# Designing a minibinder for a Thermoplasmatota endonuclease

This site on an endonuclease from Candidatus Thermoplasmatota posed a mixed chemical problem. A binder had to cover a tryptophan and nearby hydrophobic groups while accommodating exposed backbone and charges of both signs.

Target sequence: MKGTYLIVMKLHKDMSIKVGKHDMIGFMKGYYAYVGSALNGLEQRIQRHCRTDKKMHWHIDYLLMYAWVVEIFYKQNTRREECNIARIFERTFVSIPGFGCSDCSCRSHLFHGSLKKISQLASDLRMKTYLA

Starting minibinder, 65 residues: MSDMTPEEFAEEIVRQLREMPPEEREEEIENANRELSEKFRNEPAERIRSANRRGLEILDELEEQ

Predicted starting complex, target first:
């Protein structure tokens, strides 16, 4: 299965987190939405992000050490939807510059905002709740 | 798994947090995240997410007091 996913998580306090090898990034308390995609194995990719026993690989892996995953949305494949969805989120939400987008022209794939507004935009984009 | 559901575990943790000094709560919240994930790793992950939502809602209300 190929598609785009949105991982919604919460940080319970303000924190500075080292993301990758060199960057300390300041995160405010609250909800975050991360936009990602999988060319194959969408369910496997989502389930990997939900595990705690994994090798650190993506920027989100560092945030997930501290954040509580509260909701996951997904949309089965249309080409290049990840960056399109990220740009739509950028119009509405504060973004974390450079997060998760080193290989694309998007400004960010991580957004900070309320759970209600994040969920509403996911619904407007016709994303489904991942129930597994 | 004979003891509690993930939701019951989250509610019990929040109940305990209400009774401890505020300065001790942050570490216990972090411990709870790890404990919930490990204790219930064989449960469907959506059930863990549901428990997280429940616990965080109660915790947010507590911090508003």
């Amino acid at each position: 299965m190929k598609g785009t996913y949105l991982i919604v998580m919460k940080l319970h306090k303000d924190m500075s987190i080292k993301v990758g090898k060199h960057d300390m990034i300041g995160f405010m308390k609250g909800y975050y939405a991360y936009v990602g995609s999988a060319l194959n194995g969408l369910e496997q990719r989502i389930q990997r992000h939900c595990r705690t026993d994994k090798k650190m690989h993506w920027h989100i892996d560092y945030l997930l050490m501290y954040a509580w995953v509260v909701e996951i949305f997904y949309k089965q494949n249309t080409r290049r939807e990840e960056c399109n969805i990220a740009r739509i989120f950028e119009r509405t939400f504060v973004s974390i510059p450079g997060f998760g987008c080193s290989d694309c022209s998007c400004r960010s794939h991580l957004f900070h905002g309320s759970l209600k507004k994040i969920s509403q935009l996911a619904s407007d984009l016709r994303m489904k709740t991942y129930l597994a | 798994m004979s003891d509690m559901t993930p939701e019951e575990f989250a509610e019990e943790i929040v109940r305990q947090l209400r009774e401890m000094p505020p300065e001790e709560r942050e570490e216990e919240i972090e411990n709870a995240n790890r404990e919930l994930s490990e204790k219930f790793r064989n449960e469907p992950a959506e059930r863990i997410r549901s428990a997280n939502r429940r616990g965080l809602e109660i915790l947010d209300e507590l911090e508003e007091q």

The binder faced the site with its second and third helices. All structures and binding effects here came from computation, not experiment. Each design was made from, and compared with, the best one so far, called the reference.

## 1. Glu30 to Asp

Binder Glu30, on helix 2, lay against target His12 and formed a salt bridge with target Lys13. With Asp, predicted binding was stronger, and the design became the reference. Asp30 kept both interactions and added a hydrogen bond to His12, while binder Glu26 traded its Lys13 salt bridge for contact with His12. The shorter side chain probably placed its carboxylate better.

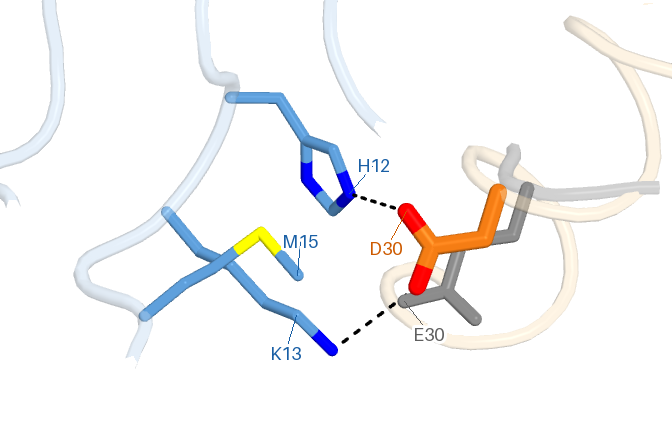
Glu30 to Asp, with the old side chain in gray, the new one in orange, and target His12 and Lys13 in blue. These views use one predicted model apiece and draw its polar contacts as dashes; a bond that most other predictions lack is treated as absent in the text.

## 2. Glu26 to Tyr

One helical turn away, binder Glu26 rested against target His12 and Lys13. The Tyr design was predicted to bind far worse and was dropped. It could not be placed reliably on the target, leaving the cause uncertain, though a bulky ring may fit poorly beside this loop.

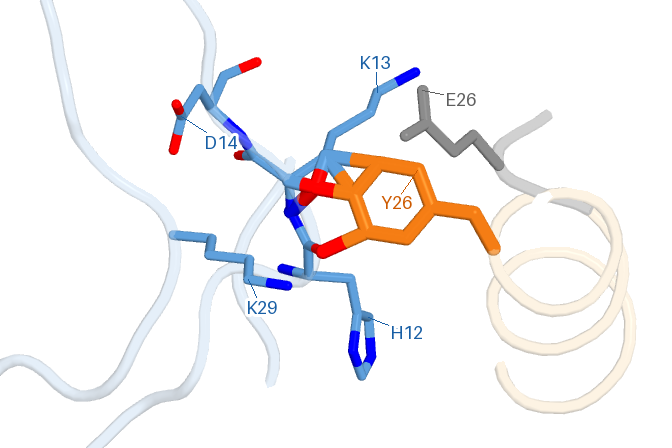
Glu26 to Tyr near target His12, Lys13 and Asp14.

## 3. Ser37 to Gln

Binder Ser37, on helix 2, only grazed target Thr52. The substitution was expected to enhance affinity and was kept. Gln37 settled against Thr52, suggesting that its extra length closed a gap.

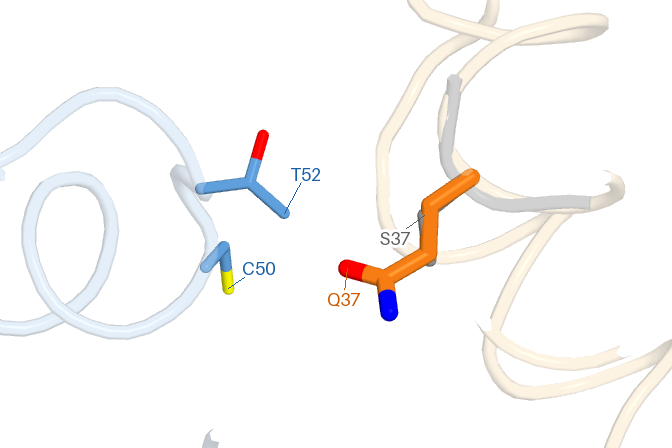
Ser37 to Gln beside target Cys50 and Thr52.

## 4. Ala45 to Val

On helix 3, binder Ala45 touched target Cys50. The predicted effect of Val was strongly negative, so the reference stood. Val45 also reached target Gln47 and Tyr130 and made a backbone hydrogen bond with Ala132. Binder Arg49 gained a salt bridge with target Glu71, but both it and binder Glu46 lost interactions with Ala132. The added bulk may have displaced its neighbours, although the contacts did not clearly explain so large a penalty.

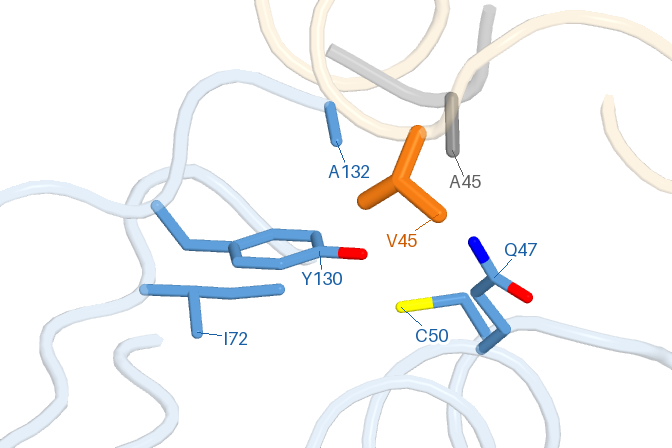
Ala45 to Val among target Gln47, Cys50, Tyr130 and Ala132.

## 5. Asp30 to Gln, Gln37 to Leu and Asp60 to Glu

Binder Asp30 engaged target His12 and Lys13, and Gln37 touched target Thr52. Asp60, on helix 3, paired with target Lys10 and hydrogen-bonded to target Tyr31. Predicted binding was much weaker, and the combination was discarded. No dependable model of the complex emerged. Removing the charge beside Lys13 may have contributed, but the substitutions could not be judged separately.

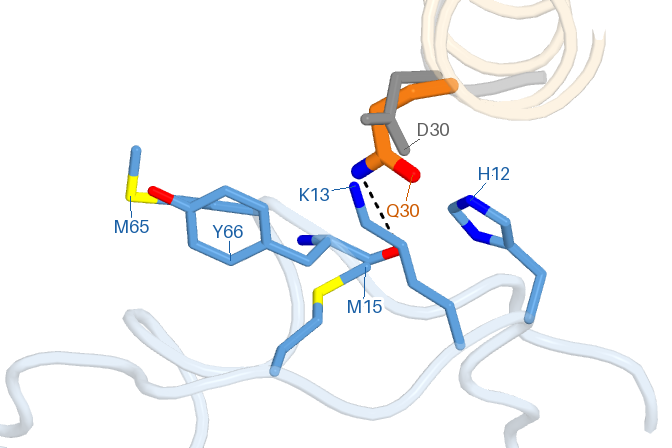
Asp30 to Gln near target His12, Lys13 and Tyr66.

## 6. Asn33 to Ser

Binder Asn33, on helix 2, hydrogen-bonded to the backbone of target Ala67 and leaned on target Trp68. Ser was expected to reduce affinity sharply and was not retained. The binding geometry was unresolved, but serine was plausibly too short to maintain those interactions.

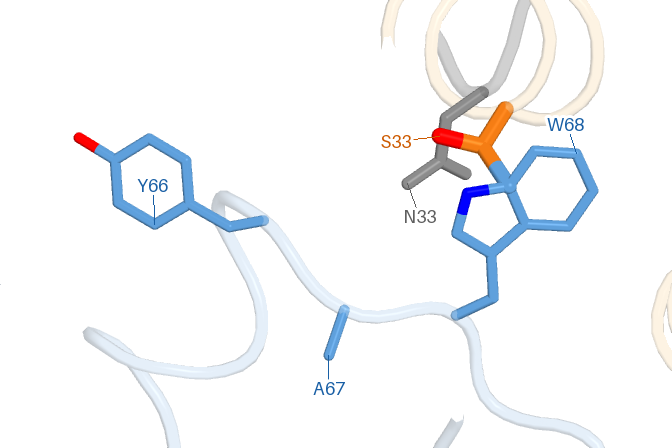
Asn33 to Ser beside target Tyr66, Ala67 and Trp68.

## 7. Asn33 to Asp

This substitution put a similarly sized carboxylate in place of the amide facing target Ala67 and Trp68. The design was predicted to bind far worse, and Asn stayed. Again there was no trustworthy complex to inspect. A charged Asp side chain cannot donate a hydrogen bond and is costly to remove from water, either of which could have mattered.

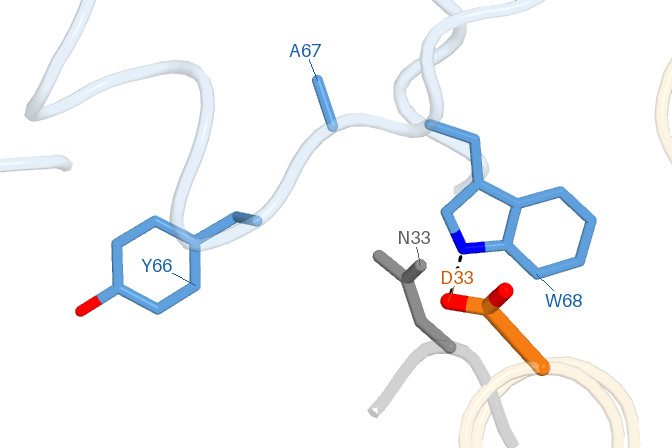
Asn33 to Asp beside target Tyr66, Ala67 and Trp68.

## 8. Arg49 to Trp

Binder Arg49, on helix 3, lay along the target strand from Val69 to Ile72 and hydrogen-bonded to the target backbone at Tyr130 and Ala132. Trp had a strongly negative predicted effect and was set aside. Its placement was uncertain, but a rigid indole probably could not reproduce arginine's reach and hydrogen bonding.

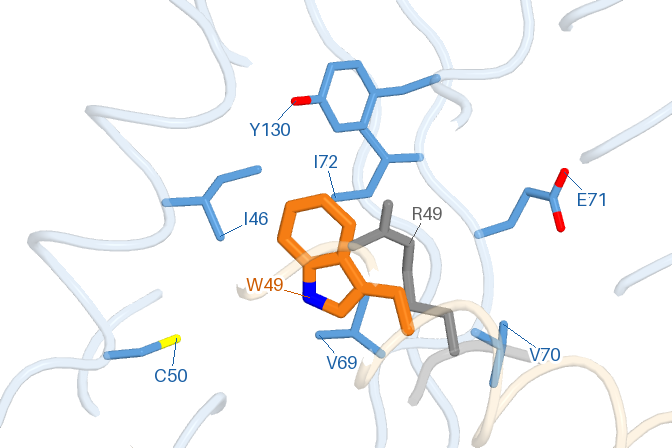
Arg49 to Trp with target Val69, Val70, Glu71, Ile72 and Tyr130.

## 9. Asp60 to Pro

Binder Asp60 linked helix 3 to target Lys10 and Tyr31. With Pro, predicted binding was far weaker, leaving the reference unchanged. No reliable bound arrangement was found. Proline removes the charge and lacks a backbone amide hydrogen, so it likely both cost the salt bridge and disturbed the helix.

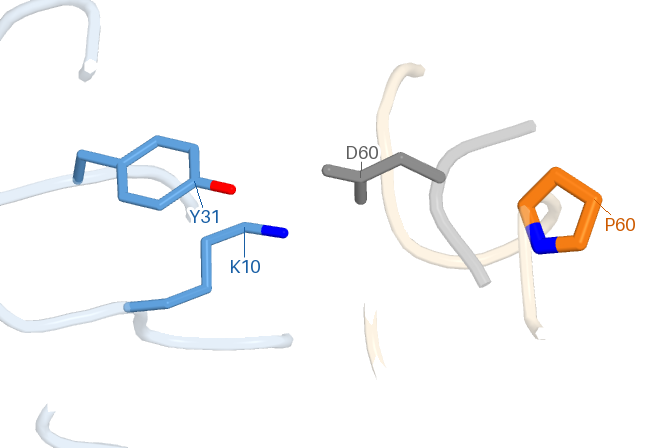
Asp60 to Pro near target Lys10 and Tyr31.

## 10. Glu26 to Gln, Gln37 to Asn and Arg49 to Lys

Binder Glu26 contacted target His12 and Lys13, Gln37 met target Thr52, and Arg49 bridged the target's strand and C-terminal tail. Together the substitutions were expected to reduce affinity, and none was kept.

Lys49 formed a salt bridge with target Glu71 but no longer reached target Val69 or Ala132. Gln26 lost His12, while Asn37 still touched Thr52. Elsewhere, binder Ile29 came away from target Trp68, and Asp30 lost its hydrogen bond to His12. Several modest losses may have added up.

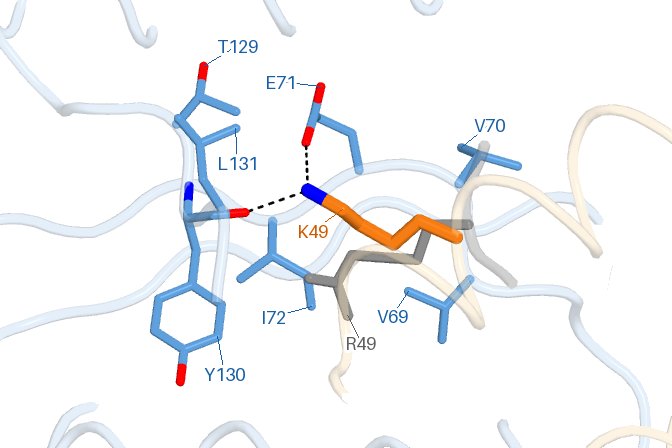
Arg49 to Lys with target Val69, Val70, Glu71, Ile72 and Tyr130.

## 11. Ile29 to Val, Asn33 to Tyr and Glu46 to Ser

On helix 2, binder Ile29 touched target His12 and Trp68, and Asn33 engaged target Ala67 and Trp68. On helix 3, Glu46 lay against target Leu131 and Ala132. This design was predicted to bind better and became the reference.

Tyr33 hydrogen-bonded to the target backbone at Leu64 and Ala67 and spread across Tyr66, Ala67 and Trp68. Val29 preserved the earlier contacts, and Ser46 added a hydrogen bond to the Leu131 backbone. The ring's wider coverage was a plausible contributor, as was removing an acid near the target's C terminus, but neither was isolated.

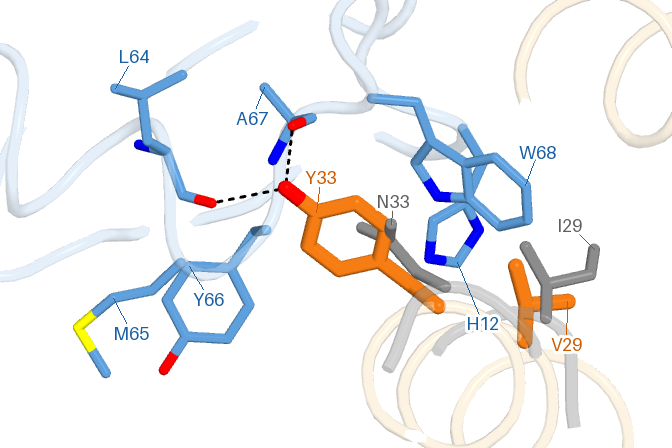
Asn33 to Tyr and Ile29 to Val with target His12 and Leu64 through Trp68.

## 12. Tyr33 to Lys

Binder Tyr33 covered target Tyr66 through Trp68 and bonded to the Leu64 and Ala67 backbone. Lys made predicted binding much weaker, so Tyr remained. Lys33 touched the same residues but lost the Ala67 hydrogen bond. Taken with Ser and Asp, this suggested a preference for an uncharged hydrogen-bonding side chain with sufficient reach.

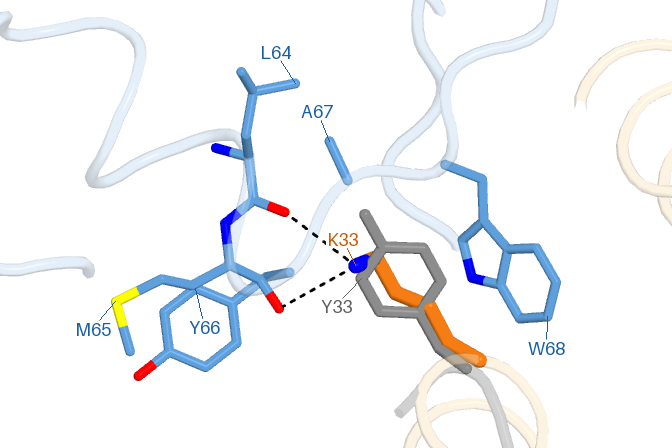
Tyr33 to Lys beside target Leu64, Tyr66, Ala67 and Trp68.

## 13. Arg53 to Lys

Binder Arg53, on helix 3, touched target Val70, hydrogen-bonded to its backbone and paired with target Glu71. The predicted effect was strongly negative, and Arg was retained. Lys53 kept the salt bridge and reached target Leu115 but lost the backbone bond, while binder Tyr33 lost its hold on target Leu64 and Tyr66. Charge alone apparently could not replace the guanidinium group, which can engage several acceptors at once.

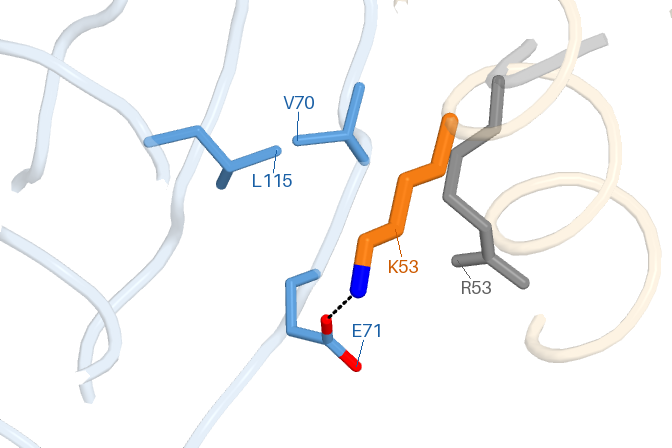
Arg53 to Lys near target Val70, Glu71 and Leu115.

## 14. Glu27 to Arg, Ala32 to Val and Ala45 to Val

Binder Glu27 and Ala32, on helix 2, had no persistent target contact, while Ala45 touched target Cys50. The combination was expected to enhance affinity and was carried forward.

Val45 met target Gln47, Cys50 and Tyr130, Val32 brushed target Trp68, and Arg27 found no lasting partner. Binder Leu36 and Leu59 gained contact with Trp68 as Val29 lost it. Binder Arg49 paired with target Glu71, and Ser46 gave up some tail contacts. Since Val45 alone had fared badly in design 4, its effect probably depended on context, such as the intervening Ser46, or was outweighed by its companions.

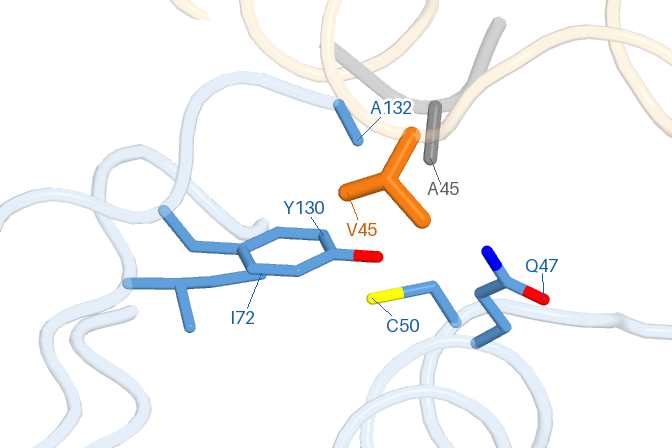
Ala45 to Val with target Gln47, Cys50, Ile72 and Tyr130.

## 15. Glu26 to Asp, Leu36 to Ile and Lys39 to Tyr

Along helix 2, binder Glu26 touched target Lys13, Leu36 rested on target Trp68, and Lys39 had no consistent target partner. Predicted binding was essentially unchanged, so the reference stood. Asp26 only skimmed target His12 and Lys13, Ile36 kept Trp68, and Tyr39 stayed unengaged. Binder Glu43 gained a backbone hydrogen bond to target Arg51. The effects may have been small or may have cancelled.

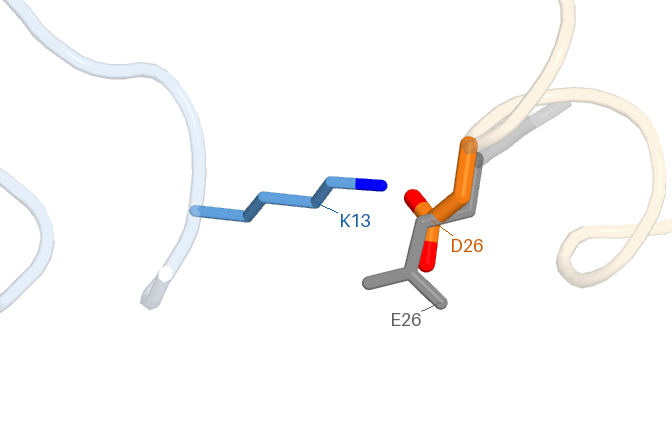
Glu26 to Asp beside target Lys13.

## 16. Arg18 to Ala, Met20 to Leu and Glu26 to Asp

Binder Arg18, on helix 1, and Met20, in the following loop, made no sustained target contact, while Glu26 touched target Lys13. The predicted effect was positive, and the design became the reference. Ala18 and Leu20 remained outside the interface, Asp26 lightly met target His12 and Lys13, and binder Val29 regained target Trp68. These contacts explained little, though an indirect shift in helix packing was possible.

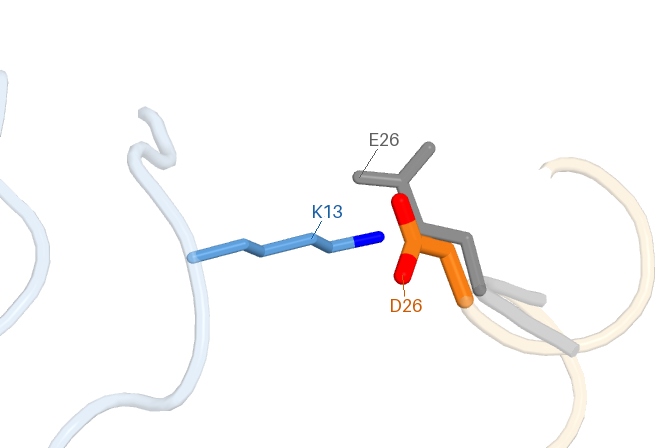
Glu26 to Asp near target Lys13.

## The resulting binder and what the target favored

Design 16 was the best overall and was predicted to bind far better than the start, with a confidently modelled interface.

Final sequence: MSDMTPEEFAEEIVRQLAELPPEERDREVDNVYRELQEKFRNEPVSRIRSANRRGLEILDELEEQ

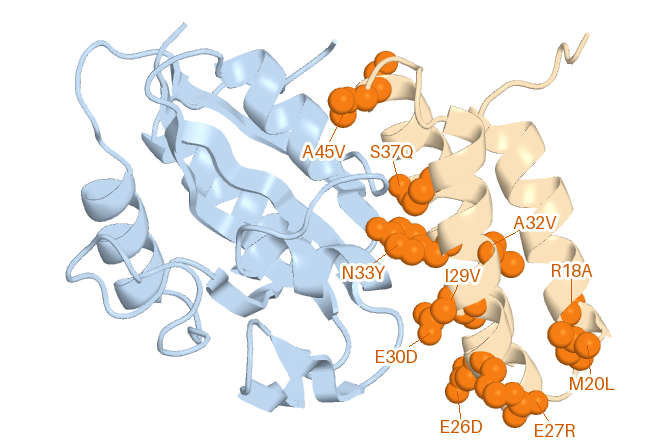
The final complex, with the target in pale blue, the binder in pale orange and side chains that differ from the start as orange spheres.

The predictions favored a hydrophobic cover for target Trp68, supplied by binder Val29, Tyr33, Leu36, Leu56 and Leu59. They also favored hydrogen bonds to exposed target backbone, from a neutral Tyr at binder position 33, Asn at 52 and Arg at 49 and 53. Both arginines also paired with target Glu71.

At the edges, binder Asp60 and Glu63 matched target Lys10 and Lys29, and Gln37 reached target Thr52. Compact Val45 and Ser46 met the target's tail, although both succeeded only within combinations. Asp was preferred to Glu at binder position 30, though it finally lay against target Tyr66 instead of its earlier partners.

The predictions argued against Tyr at binder position 26, a very short or charged residue at 33, Trp at 49, Lys at 53 and Pro at 60. Preserving a charge or adding contacts did not by itself ensure stronger predicted binding.